Student: Which surface of the target does this antibody Fv cover? The target is archease from Candidatus Verstraetearchaeota.

Target sequence: MVYSYLDHPSDVYVHVVADSLEGIFEEAAKATFDVMIDVASVEDKEVIDIELDGIDLEQLLYKWIDHLLFLFDAKSFVISKAKVEKIEKINDKYVIKSKVFGEEYNPKKHGHKTGVKAMTYSLMKIVKNEKWEAFFVLDI

Starting design: VH: EVQLVQSGAEVKKPGASVKVSCKASGYTFTFRKIYWVRQAPGQGLEWIGEIYPGRGVANFNEKFKSRATLTVDTSTSTAYLELSSLRSEDTAVYYCARPGVKDYWGQGTLVTVSS VL: DIQMTQSPSSLSASVGDRVTITCKASQNIRDWLAWFQQKPGKAPKGLIYSATSLQSGVPSRFSGSGSGTDFTLTISSLQPEDFATYYCQQDSGDTYTFGQGTKVEIK

Tutor: It covers mostly strands, rich in charged side chains, along with a little helix. The structures and outcomes here all come from prediction, with no binding measurements behind them. HC and LC mark the binder's heavy and light chains, each numbered sequentially.

Student: The first variant has R to Y at HC position 32 and V to Y at HC position 57. The arginine, in CDR-H1, forms a salt bridge with target D49, lies against V47 and hydrogen-bonds to its backbone. The valine, in CDR-H2, grazes target E51. What consequence do these mutations have for binding?

Tutor: Predicted binding becomes much weaker, with no reliable placement on the target. Losing the salt bridge or adding bulky rings could be responsible, but the two mutations can't be separated.

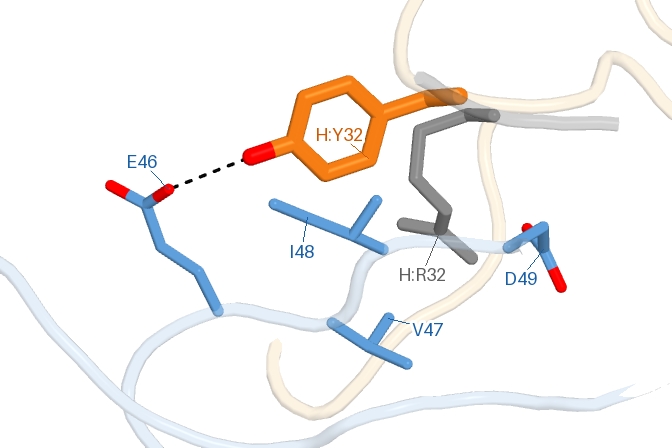
R to Y at HC position 32 near target E46, V47, I48 and D49, with the old side chain gray, the new one orange and the target blue. Throughout, dashed lines are the polar contacts of just the one model drawn; the discussion ignores those that don't recur across predictions.

Student: Framework residue LC Y49 rests against target F101. With Y to I there, is binding tightened or loosened?

Tutor: Greatly loosened, by the look of the prediction, and the docking becomes uncertain. A branched aliphatic side chain probably can't replace the contact between aromatic rings.

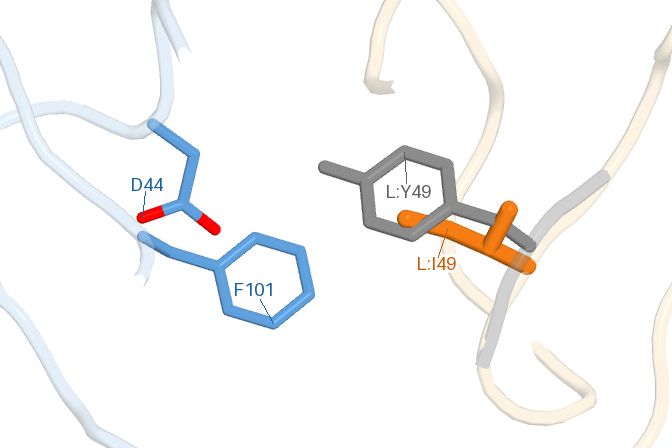
Y to I at LC position 49, laid onto the earlier pose, near target D44 and F101.

Student: LC Y96, in CDR-L3, hydrogen-bonds to target E85. Would I regret ordering Y to N there?

Tutor: Not really; predicted binding is about unchanged, though the mutation isn't kept. Asparagine makes no lasting contact, and target E51 trades its salt bridge with HC K33 for one with HC R55. The tyrosine's bond seems dispensable.

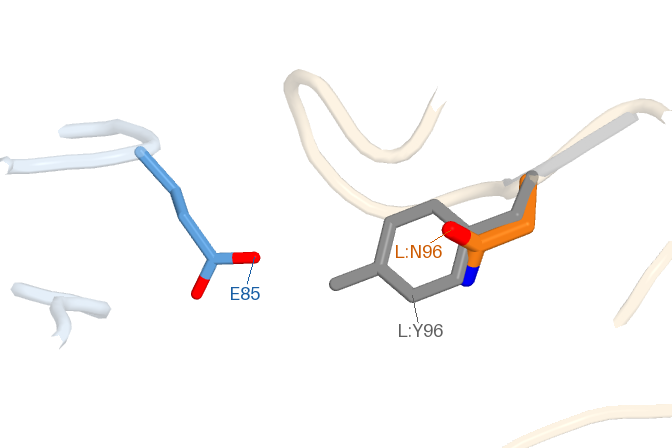
Y to N at LC position 96, near target E85.

Student: LC D31, in CDR-L1, forms a salt bridge with target K83. What's the likely effect of D to Y?

Tutor: Likely a large loss, as no convincing complex is predicted. A bulky, neutral ring presumably can't stand in for the charge that pairs with the lysine.

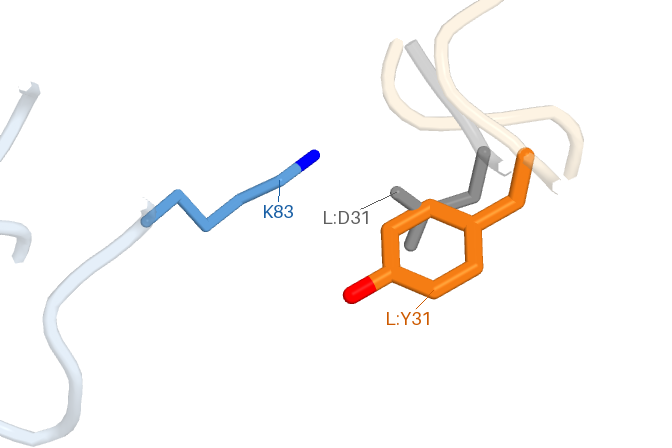
D to Y at LC position 31, laid onto the earlier pose, near target K83.

Student: Back to HC V57, which only brushes target E51. Is V to N predicted to strengthen or weaken binding?

Tutor: It's predicted to strengthen it, and this becomes the best design so far. Asparagine hydrogen-bonds to E51, so its amide probably gives the carboxylate a partner that valine couldn't supply.

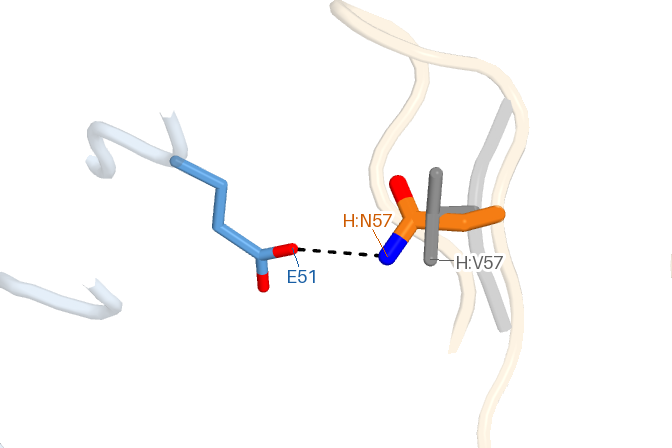
V to N at HC position 57, near target E51.

Student: LC D91, in CDR-L3, hardly reaches target E85. Does D to L strengthen or weaken that improved complex?

Tutor: Neither, in the prediction, so it's set aside. Leucine also just skims E85, while LC Y96 now packs against that glutamate. The charge at LC position 91 seems to matter little here.

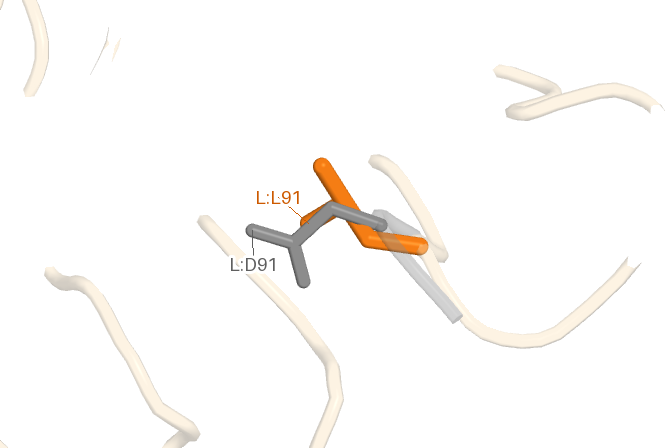
D to L at LC position 91, with no target residue close enough to show.

Student: HC R55 lies against target E51 and pairs with D53. LC D94 forms salt bridges with target K86 and K97, close to the like-charged E88. What follows from R to Y at HC position 55 together with D to N at LC position 94?

Tutor: Modelled binding becomes far weaker than in the best design so far, and no dependable pose emerges. Removing complementary charges is a plausible cause, though neither mutation can be singled out.

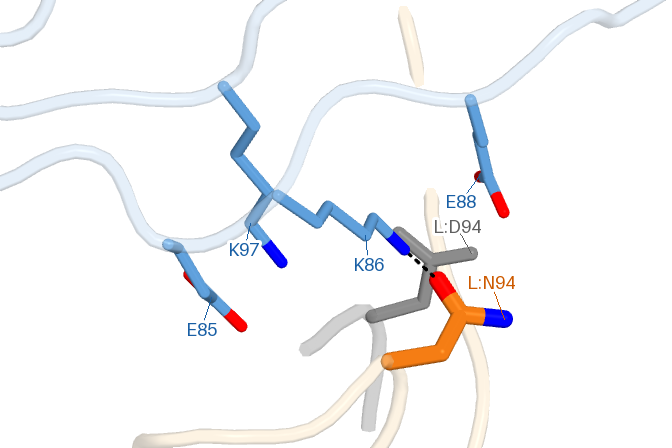
D to N at LC position 94, near target E85, K86, E88 and K97.

Student: With D to E at LC position 31, the partner of target K83, is binding tightened or loosened?

Tutor: Loosened, going by the prediction. Glutamate fails to hold K83, and LC R30 gives up its hydrogen bond to the target V84 backbone while gaining a salt bridge with E26. The charge is unchanged, so aspartate's shorter reach appears to matter.

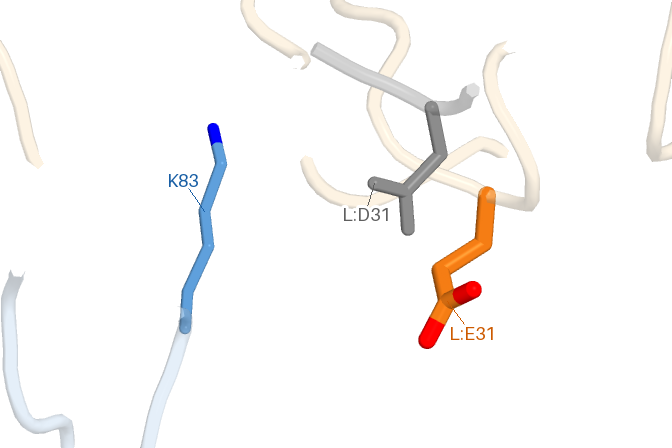
D to E at LC position 31, near target K83.

Student: HC P99, in CDR-H3, has no stable contact with the target. Is P to Y something I'd regret ordering?

Tutor: Probably; predicted binding gets much worse. Tyrosine makes no stable contact either, so the contacts don't explain it. Replacing a rigid proline may alter the loop's shape.

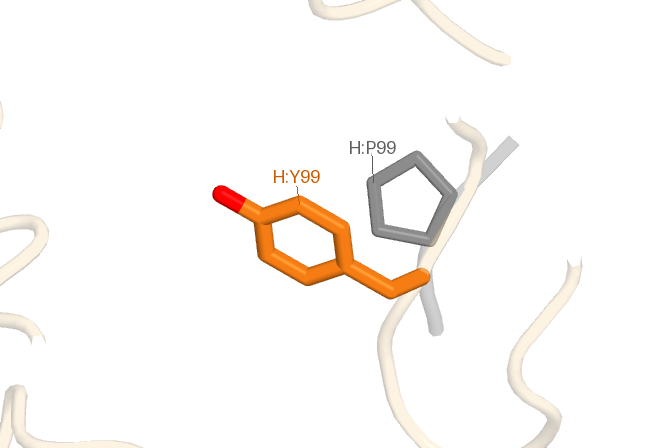
P to Y at HC position 99, with no target residue close enough to show.

Student: What's the likely effect of combining P to Y at HC position 99 with D to L at LC position 91? The proline has no steady target partner, and the aspartate grazes target E85.

Tutor: Likely a gain in computed binding, and both join HC N57 in the best design so far. Neither new residue grips the target. LC Y96 packs against E85, but it also does so with the leucine alone, so the gain is unexplained. Since one mutation is very harmful by itself and the other neutral, the benefit belongs to the pair, perhaps through how the loops fit together.

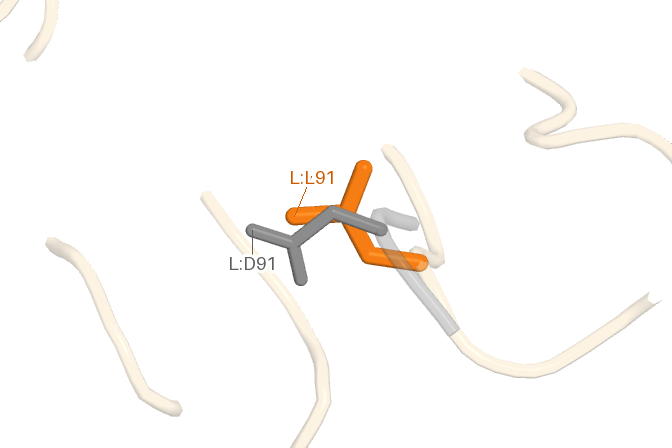
D to L at LC position 91 in the paired variant, with no target residue close enough to show.

Student: HC F31, in CDR-H1, nestles against target I48, L71 and K75, and its backbone hydrogen-bonds to that of D49. Is F to V predicted to strengthen or weaken binding?

Tutor: It's predicted to weaken it. The backbone bond survives and HC R32 gains a salt bridge with target E46, but the packing disappears. Valine is probably too short to cover this largely nonpolar patch.

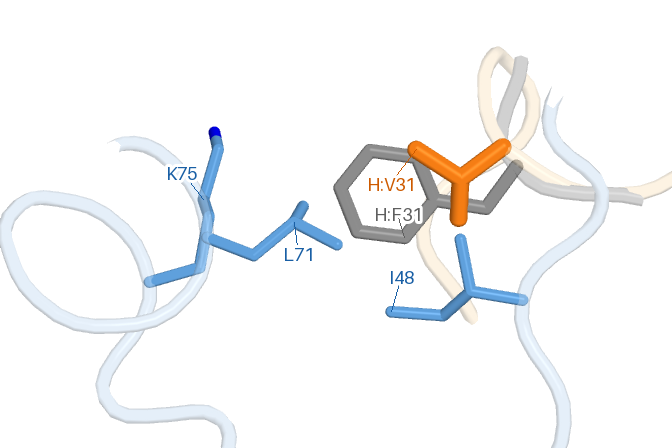
F to V at HC position 31, near target I48, L71 and K75.

Student: HC Y52, in CDR-H2, lies along target D49, I50 and E51 and hydrogen-bonds to the D49 backbone. Does Y to D strengthen or weaken the complex?

Tutor: It weakens the modelled complex. Those contacts vanish, HC K33 stops packing against E51, and the new carboxylate sits near that glutamate. Lost surface and charge repulsion probably both contribute.

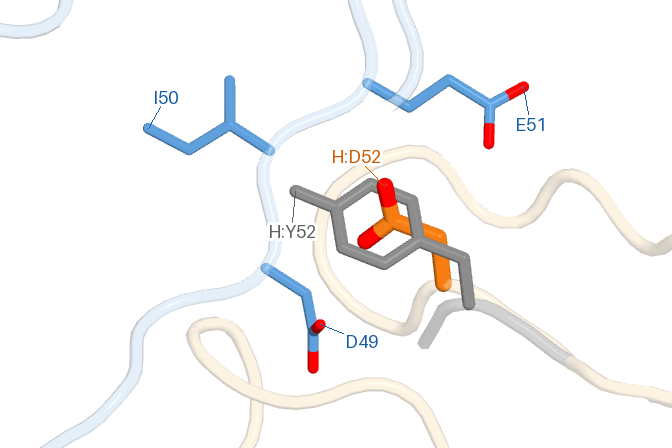
Y to D at HC position 52, near target D49, I50 and E51.

Student: LC W32, in CDR-L1, spreads over target K83, V84, E85 and K99. What consequence does W to I have?

Tutor: Predicted binding becomes much weaker. Isoleucine only brushes E85, the binder shifts, and LC R30, S50 and Y96 lose hydrogen bonds to the target. The broad indole ring seems to seat the light chain so that its neighbours can bond.

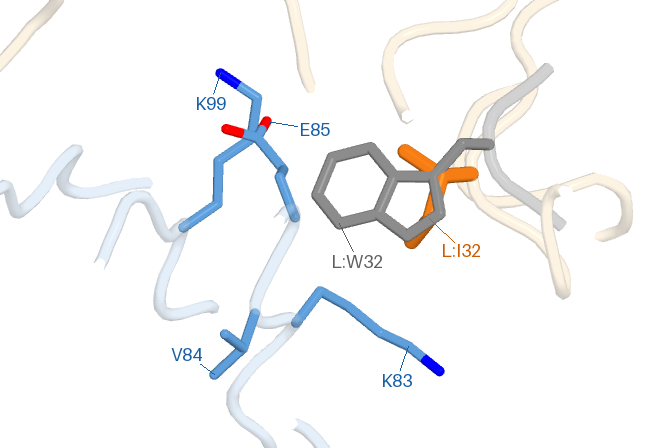
W to I at LC position 32, near target K83, V84, E85 and K99.

Student: And with D to T at LC position 31, where aspartate pairs with target K83, is binding tightened or loosened?

Tutor: Sharply loosened in the prediction, with no trustworthy docking. Threonine is small but uncharged. Taken with tyrosine and glutamate, it suggests that this position needs both negative charge and short length.

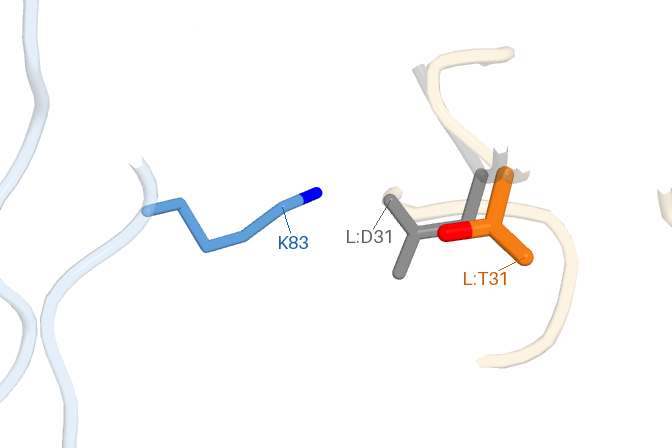
D to T at LC position 31, laid onto the earlier pose, near target K83.

Student: HC R32 still pairs with target D49, rests on V47 and bonds to its backbone. Would I regret ordering R to H?

Tutor: No, it improves predicted binding and is kept. Histidine gives up the salt bridge and packing, retains the V47 backbone bond and hydrogen-bonds to target E46. That glutamate also gains a salt bridge with HC R98 and packing from HC V101, which leaves target F101. The shorter side chain may let the heavy chain settle around E46.

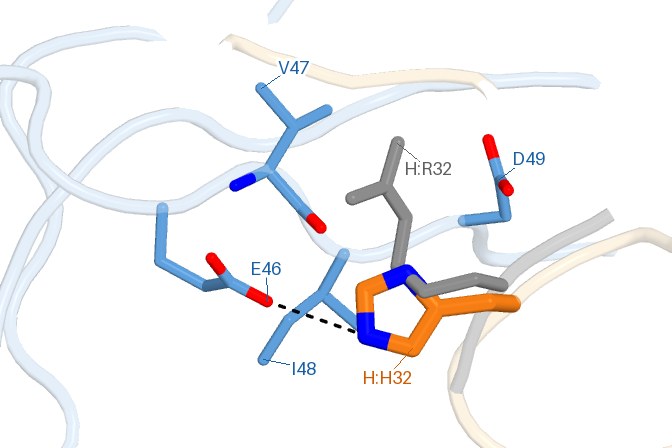
R to H at HC position 32, near target E46, V47, I48 and D49.

Student: Which design is best overall?

Tutor: That one, which is predicted to bind far better than the start, with a confidently modelled interface. It carries R to H at HC position 32, V to N at HC position 57, P to Y at HC position 99 and D to L at LC position 91.

Final design: VH: EVQLVQSGAEVKKPGASVKVSCKASGYTFTFHKIYWVRQAPGQGLEWIGEIYPGRGNANFNEKFKSRATLTVDTSTSTAYLELSSLRSEDTAVYYCARYGVKDYWGQGTLVTVSS VL: DIQMTQSPSSLSASVGDRVTITCKASQNIRDWLAWFQQKPGKAPKGLIYSATSLQSGVPSRFSGSGSGTDFTLTISSLQPEDFATYYCQQLSGDTYTFGQGTKVEIK

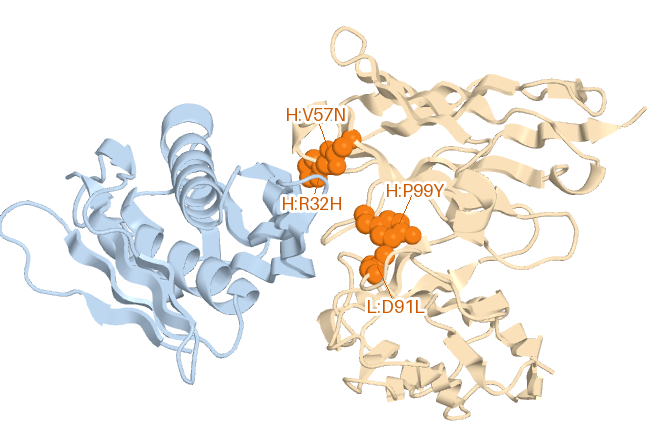
The whole final complex, with the target pale blue, the binder pale orange and the side chains that differ from the start as orange spheres.

Student: So what does this target want from a binder?

Tutor: The predictions favor aromatic anchors: HC F31 on target I48, L71 and K75, HC Y52 along target D49 to E51, LC W32 across target K83 to E85, and LC Y49 against target F101. Around these, they favor polar side chains of suitable length, with LC D31 for target K83, HC N57 for target E51 and HC H32 for target E46. HC R55 and LC D94 look worth keeping, though the evidence covers only their joint replacement.

They disfavor shrinking the anchors, putting an acid at HC position 52, lengthening or neutralizing LC D31, and placing tyrosines at HC positions 32 and 57 together. Tyrosine at HC position 99 is favored only alongside leucine at LC position 91.